# Designing a nanobody against a Lokiarchaeota SHSP domain protein

The target is an SHSP domain-containing protein from Candidatus Lokiarchaeota.

Target sequence: MSTVEKEKEMVEKKEEVAESKKSEEEIKYRIRPTRYLNYDCIENKWEMEFHLPGVPKENVKFKILNDAYSLEAKRDQALYHSSEYLPFEIDTDSVKAEYNNGLLYVSGKIKDPMADAVEIKLN

Starting nanobody, numbered sequentially along the chain: QVQLQESGGGLVQAGGSLRLSCAASGSISDFIAGGWYRQAPGKQRELVAAIYSDGNTEYANSVKGRFTISRDNAANTVYLQMNSLKPEDTAVYYCNVIYEDSDGWGDPYWGQGTQVTVSS

Co-folded model of the target and the binder:
Amino acid sequence: MSTVEKEKEMVEKKEEVAESKKSEEEIKYRIRPTRYLNYDCIENKWEMEFHLPGVPKENVKFKILNDAYSLEAKRDQALYHSSEYLPFEIDTDSVKAEYNNGLLYVSGKIKDPMADAVEIKLN
Amino acid sequence: QVQLQESGGGLVQAGGSLRLSCAASGSISDFIAGGWYRQAPGKQRELVAAIYSDGNTEYANSVKGRFTISRDNAANTVYLQMNSLKPEDTAVYYCNVIYEDSDGWGDPYWGQGTQVTVSS
């Protein structure tokens, strides 16, 4: 094996080890992201923003249920986590989310509490 | 609780330099990460630079090679050295630091923001 081939092999091995170390890093820190929540029950609107400094968009996972959300966002050895019930039900079809450089902005409508209401006949 | 004092902003001509400081005081615990965000009028807040407890750093592509983030652990202060400033760097700059609390979770703290204006 020539000197050039040995040097190339060593560089490739170093890069492979570095990539392997990154992929094997464990979560060392759990962080509560800063969250802001605004809602208006008269206009049936809500919005939230989460501050996720240093998290690439592909590492942000945001899930909703009828009256709750779950956020997980990872960077290196840090996990941002936020999961809470909301004081209103979400119209899940209305939800929109934007992520730009560490700021997750989510908005939507409040589900009409009377949407499934049934009128009770008086006797 | 943790209080942050930001300083070092102001008006500067294009090509000039500024150094932002973010000093933490109060009930300081273990440092996890710190960084600077900026928000220009009509735009969303964006990450500028971050520094982690292990010394690793991260930069927005638009500032690489011009800005340097650093930390003085003894002074509980995060710095942003901004060189070769451009009018596009005009924004309000916000400091963010994350400290570990008593239950082992990191809690973020934000500064009130400092204006940086770069004139052409």
């Amino acid at each position: 094996m020539s000197t050039v081939e040995k040097e190339k092999e060593m560089v490739e091995k170093k890069e492979e080890v570095a990539e392997s170390k990154k992929s094997e890093e464990e979560i060392k820190y759990r962080i509560r992201p800063t969250r802001y929540l605004n809602y208006d029950c008269i206009e049936n609107k809500w919005e939230m923003e989460f501050h996720l400094p240093g998290v690439p968009k592909e590492n942000v996972k945001f899930k909703i249920l009828n009256d709750a959300y779950s956020l997980e966002a990872k960077r290196d050895q840090a996990l941002y986590h936020s999961s809470e019930y909301l004081p209103f039900e979400i119209d899940t079809d209305s939800v929109k989310a934007e992520y730009n450089n560490g700021l997750l902005y989510v908005s939507g409508k409040i589900k009409d509490p009377m949407a499934d209401a049934v009128e009770i006949k008086l006797n | 609780q943790v209080q942050l004092q930001e300083s070092g902003g102001g008006l500067v001509q294009a090509g000039g330099s500024l150094r932002l400081s973010c000093a933490a005081s109060g009930s300081i615990s273990d440092f996890i990460a710190g960084g600077w965000y900026r928000q220009a009028p009509g735009k969303q807040r964006e990450l500028v630079a971050a520094i982690y407890s292990d010394g690793n750093t991260e930069y927005a592509n638009s500032v690489k090679g011009r800005f340097t983030i650093s930390r003085d652990n003894a002074a509980n202060t995060v710095y942003l050295q901004m060189n070769s400033l451009k009018p596009e760097d005009t924004a309000v700059y916000y400091c963010n630091v994350i400290y570990e609390d008593s239950d082992g979770w990191g809690d973020p703290y934000w500064g009130q923001g400092t204006q940086v204006t770069v004139s052409s």

All structures and binding outcomes here are computed predictions, not measurements.

1. Would you expect S53A, in CDR2, to help this binder engage the target? Result: No, predicted engagement seems unaffected. The binder's Ser53 hydrogen-bonds to target Tyr29, whereas alanine has no hydroxyl and only grazes that residue. The bond apparently adds little, and the starting design remains the current lead.

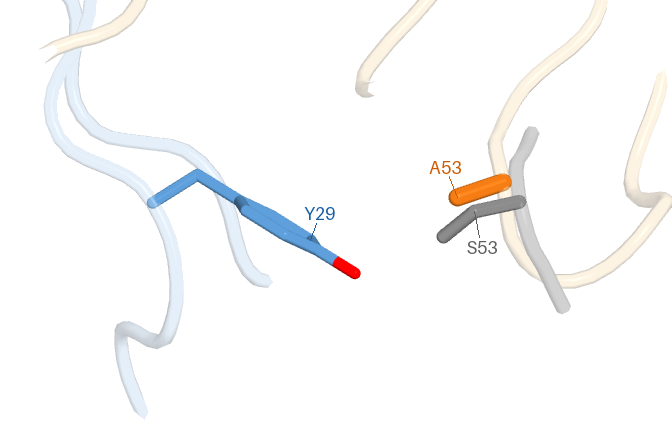
S53A beside target Tyr29, with the old side chain in gray, the new one in orange and the target in blue. Throughout, dashed lines are the polar contacts of just the one model drawn; the description keeps to bonds found in a majority of the models.

2. Should you expect D30E, in CDR1, to leave binding intact, or change it? Result: Change it, for the better, according to the prediction. The binder's Asp30 has no lasting contact, but Glu30 forms a salt bridge with target Lys28 and both hydrogen-bonds to and rests against target Tyr29. The extra methylene probably brings the same charge within reach of these partners. This mutant becomes the current lead.

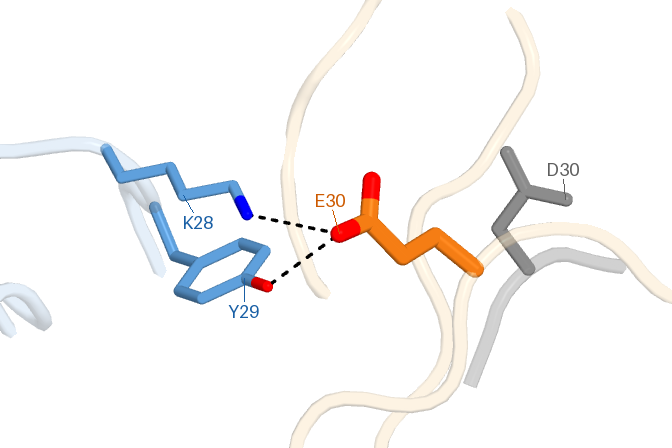
D30E with target Lys28 and Tyr29.

3. Is it correct to say that the CDR3 mutant W105Y outperforms the current lead? Result: Incorrect; it is predicted to underperform by a wide margin. The binder's Trp105 lies against target Arg30, Ile31, Arg32 and His81, all on strands. Tyrosine keeps only the arginine contacts, suggesting that its smaller ring cannot cover the patch that the indole spans. Trp105 stays.

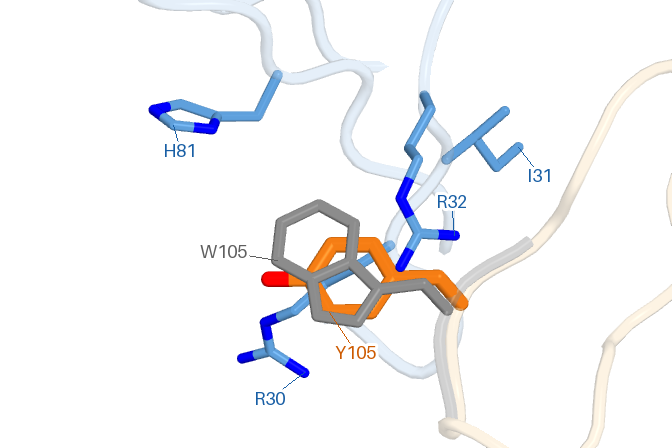
W105Y with target Arg30, Ile31, Arg32 and His81.

4. Is G106F, in CDR3, likely to make the binder stickier toward the target? Result: No, predicted binding is about unchanged. The binder's Gly106 hydrogen-bonds, backbone to backbone, with target Arg30 and Arg32. Phenylalanine preserves this pairing and adds packing against target Tyr29, Arg30 and Ile31, but binder Glu30 loses its hydrogen bond to Tyr29. The gain and loss may cancel, and glycine is kept.

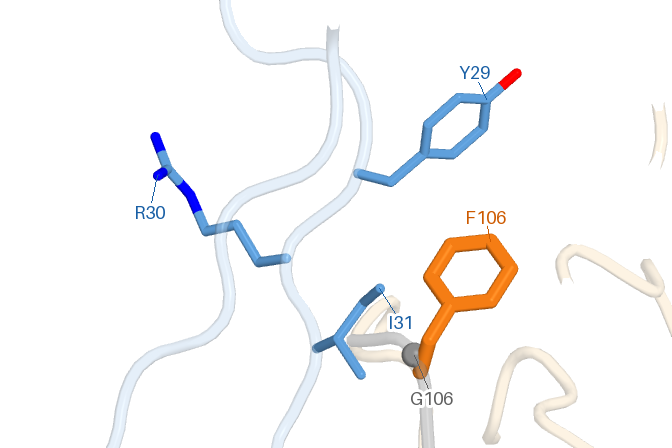
G106F with target Tyr29, Arg30 and Ile31.

5. Claim: the CDR1 mutant F31L and the current lead bind about equally. True or false? Result: False; the mutant is predicted to bind far worse. The binder's Phe31 only brushes target Tyr29, and leucine makes no stable contact, while binder Asp101 gains a salt bridge to target Arg32. These contacts do not explain the drop. Phe31, which is retained, may support the shape of the loop.

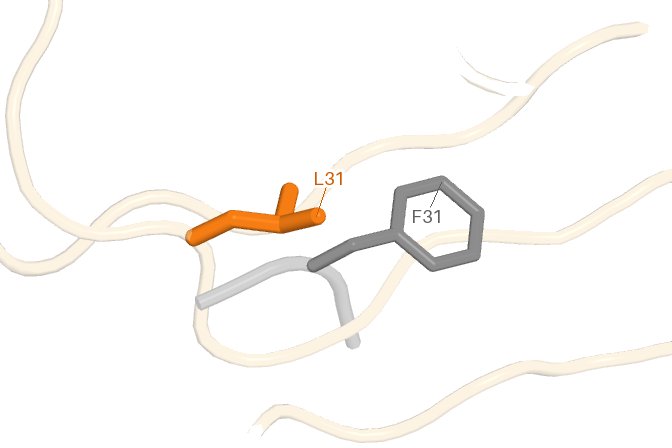
F31L, with no target residue near enough to be drawn.

6. Is W105S, in CDR3, an upgrade? Result: No, a large predicted downgrade. The mutant cannot be placed reliably on the target, so its contacts are unknown. Serine offers little to replace the indole's packing against target Arg30, Ile31, Arg32 and His81. As with tyrosine, the inference is that this site needs a broad ring surface, and the current lead stands.

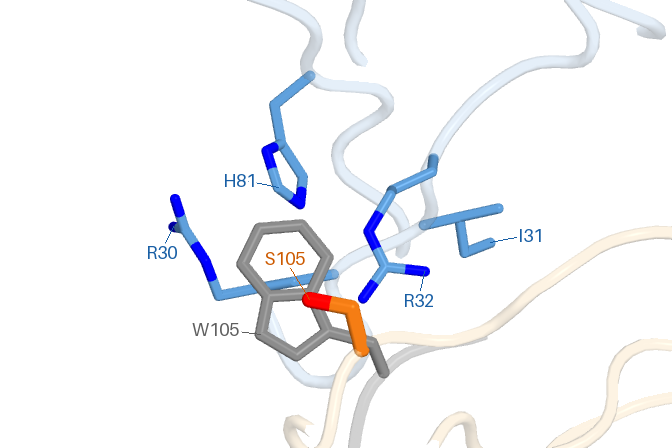
W105S with target Arg30, Ile31, Arg32 and His81.

7. Would you expect Y52F, in CDR2, to help the binder engage the target? Result: Yes, it is predicted to help. The binder's Tyr52 sits against target Pro53 and Arg75 and hydrogen-bonds to the backbone of target Gly54. Phenylalanine gives up that bond and packs against all three residues. Perhaps the bond does not repay the cost of taking the hydroxyl out of water. Y52F joins D30E in the current lead.

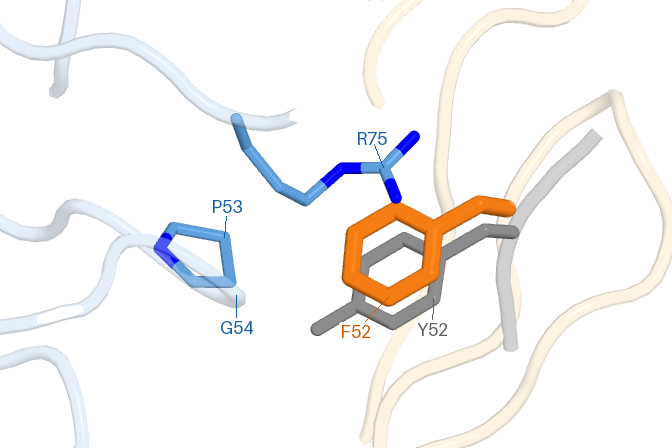
Y52F with target Pro53, Gly54 and Arg75.

8. Should you expect D54V, in CDR2, to leave binding intact, or change it? Result: Leave it intact, as modelled. The binder's Asp54 lies near target Asp76, another negative charge. Valine removes that possible repulsion but finds no steady partner. The neighbouring charges seem to cost little, and the replacement is not adopted.

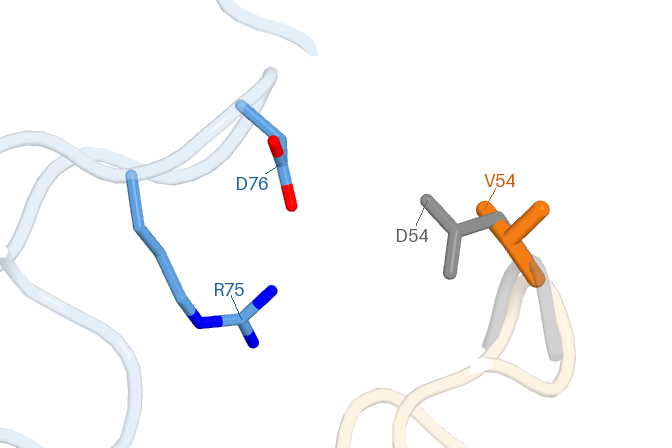
D54V with target Arg75 and Asp76.

9. Is it correct to say that the CDR3 mutant P108E outperforms the current lead? Result: Incorrect; its predicted binding is far poorer. The binder's Pro108 rests on target Thr34, whereas the mutant has no dependable bound arrangement. Exchanging a rigid ring for a flexible, charged chain may cost both packing and loop shape. Proline stays.

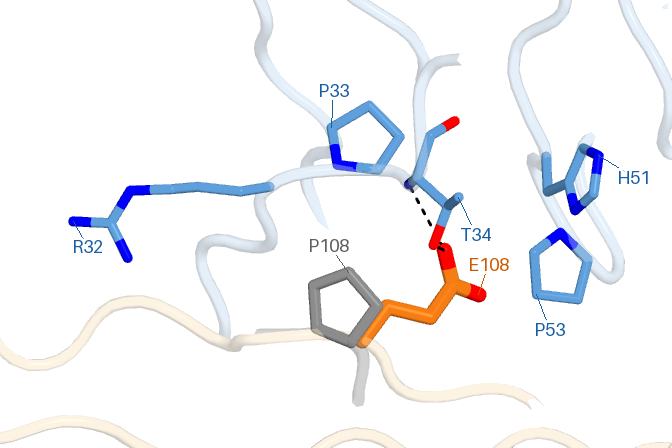
P108E with target Arg32, Pro33, Thr34, His51 and Pro53.

10. Is D107P, in CDR3, likely to make the binder stickier? Result: No, it is expected to be much less sticky. The binder's Asp107 forms a salt bridge with target Arg32, and how the mutant sits on the target is uncertain. Proline removes the charge and may also distort the backbone pairing of neighbouring binder Gly106. Aspartate is kept.

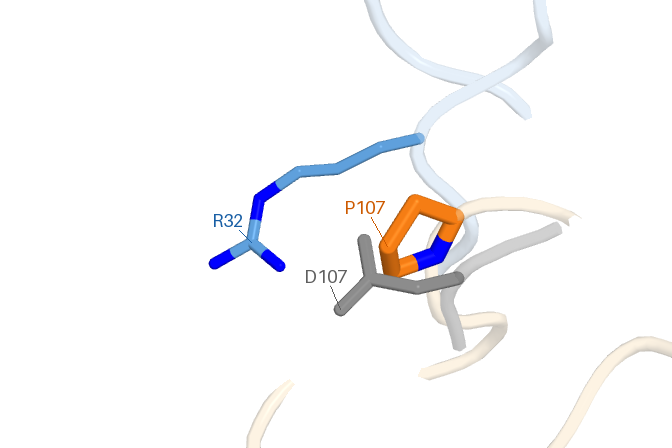
D107P laid onto the earlier design's pose, beside target Arg32.

11. Claim: the CDR1 mutant E30Y and the current lead bind about equally. True or false? Result: False; the mutant is predicted to bind worse. Tyrosine loses the salt bridge to target Lys28 and the contacts with target Tyr29. A new hydrogen bond from binder Arg45 to target Tyr36 apparently does not compensate. Taken with aspartate's result, this suggests that the position needs both charge and reach, and Glu30 remains.

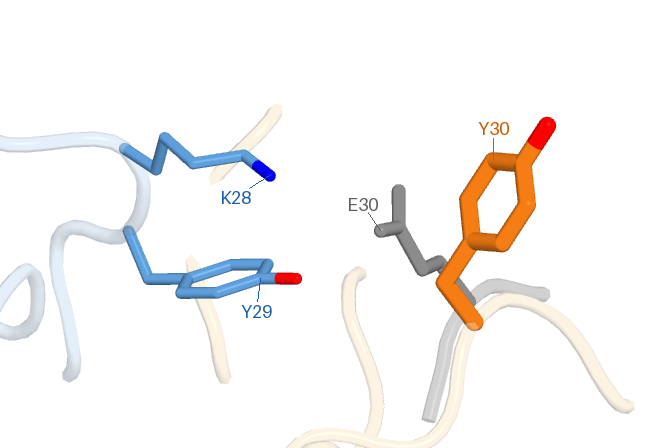
E30Y with target Lys28 and Tyr29.

12. Is G106V, in CDR3, an upgrade? Result: No, a steep downgrade in predicted binding. No trustworthy placement emerges, so the backbone pairing with target Arg30 and Arg32 cannot be confirmed. Size alone is an unlikely cause, since phenylalanine is tolerated. Valine branches right next to the backbone and may crowd this close approach. The replacement is dropped.

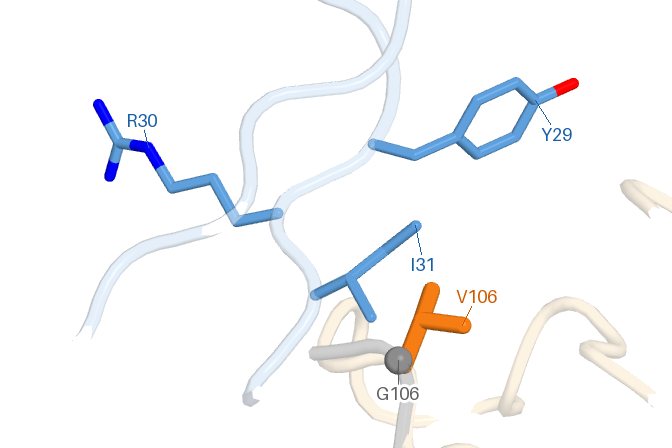
G106V with target Tyr29, Arg30 and Ile31.

13. Would you expect E58T, in CDR2, to help the binder engage the target? Result: Yes, computed engagement improves. The binder's Glu58 only skims target Gly54, and threonine has no persistent contact, so the contacts leave the gain unexplained. Shedding a charge at the edge of the interface is one possible reason. E58T is carried into the current lead.

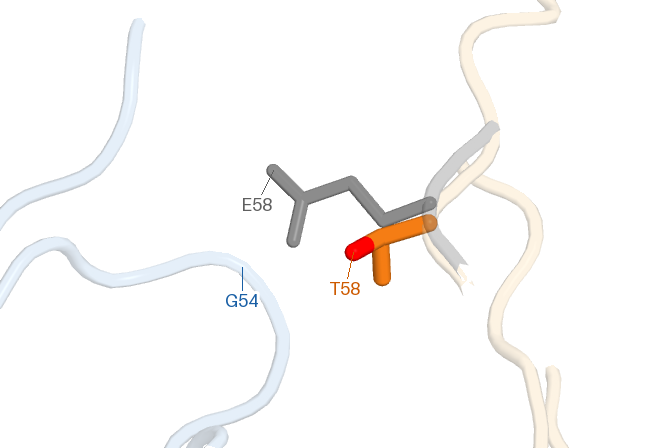
E58T with target Gly54.

14. Should you expect E100L, in CDR3, to leave binding intact, or change it? Result: Predicted binding is left intact. Neither glutamate nor leucine at binder position 100 holds a contact with the target, which probably explains why such different side chains fare alike. The current lead keeps Glu100.

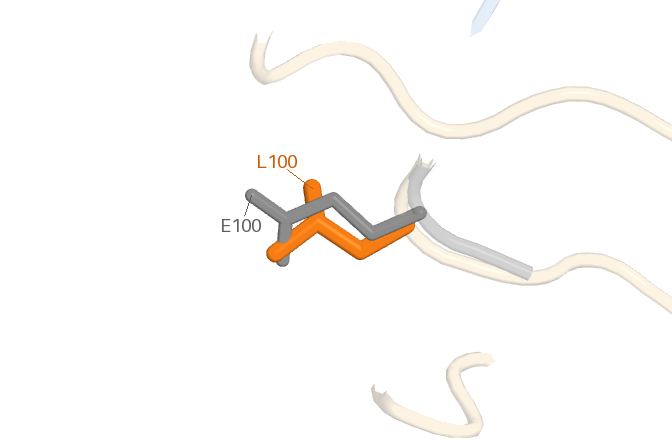
E100L, with no target residue close enough to appear.

15. Is it correct to say that the CDR3 mutant G106E outperforms the current lead? Result: Incorrect; it is predicted to fall far short. Glutamate keeps the backbone bonds to target Arg30 and Arg32 and leans on target Arg30 and Ile31. Elsewhere, binder Glu30 and Ile32 stop packing against target Tyr29 and Ile31, respectively, and binder Leu47 loses its backbone hydrogen bond to target Asn101. A charge beside the nonpolar Ile31, where phenylalanine is accepted, may shift the whole binder. Glycine stays.

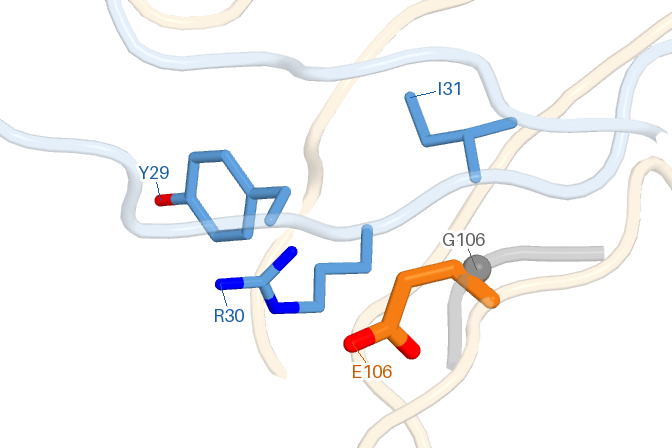
G106E with target Tyr29, Arg30 and Ile31.

The best design overall carries D30E, Y52F and E58T. It is predicted to bind far better than the starting nanobody, and its interface is modelled with confidence.

Final sequence: QVQLQESGGGLVQAGGSLRLSCAASGSISEFIAGGWYRQAPGKQRELVAAIFSDGNTTYANSVKGRFTISRDNAANTVYLQMNSLKPEDTAVYYCNVIYEDSDGWGDPYWGQGTQVTVSS

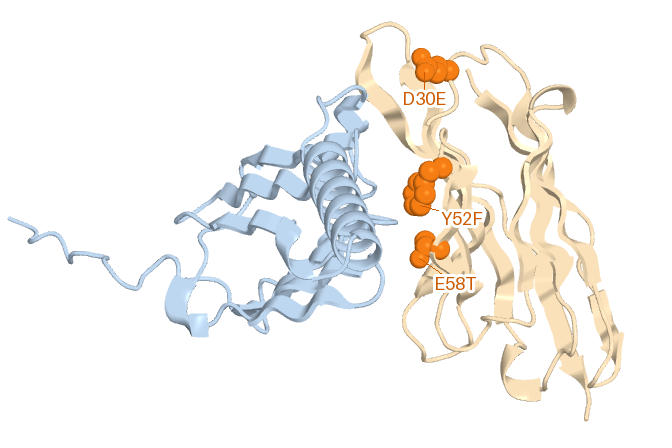
The final complex, with the target in pale blue, the binder in pale orange and the side chains changed by D30E, Y52F and E58T as orange spheres.

What does this target want from a binder? The predictions favor a CDR3 that pairs its backbone with the target strand from Arg30 to Arg32. On the binder, that calls for the broad ring of Trp105, glycine at 106 (phenylalanine is tolerated), the negative charge of Asp107 facing target Arg32, and the rigid Pro108 against target Thr34. Binder Asp103 also forms a salt bridge with target Arg32, and framework residues including Arg45, Leu47 and Trp110 extend the interface, though their importance is untested.

Outside CDR3, the predictions favor a long acidic side chain at binder position 30 to reach target Lys28 and Tyr29, phenylalanine over tyrosine at 52, and threonine over glutamate at 58. Binder positions 53, 54 and 100 seem indifferent to the replacements tried. The changes to avoid for predicted binding are smaller side chains at 105, valine or glutamate at 106, proline at 107, glutamate at 108, tyrosine at 30, and leucine in place of Phe31, even though that ring hardly meets the target.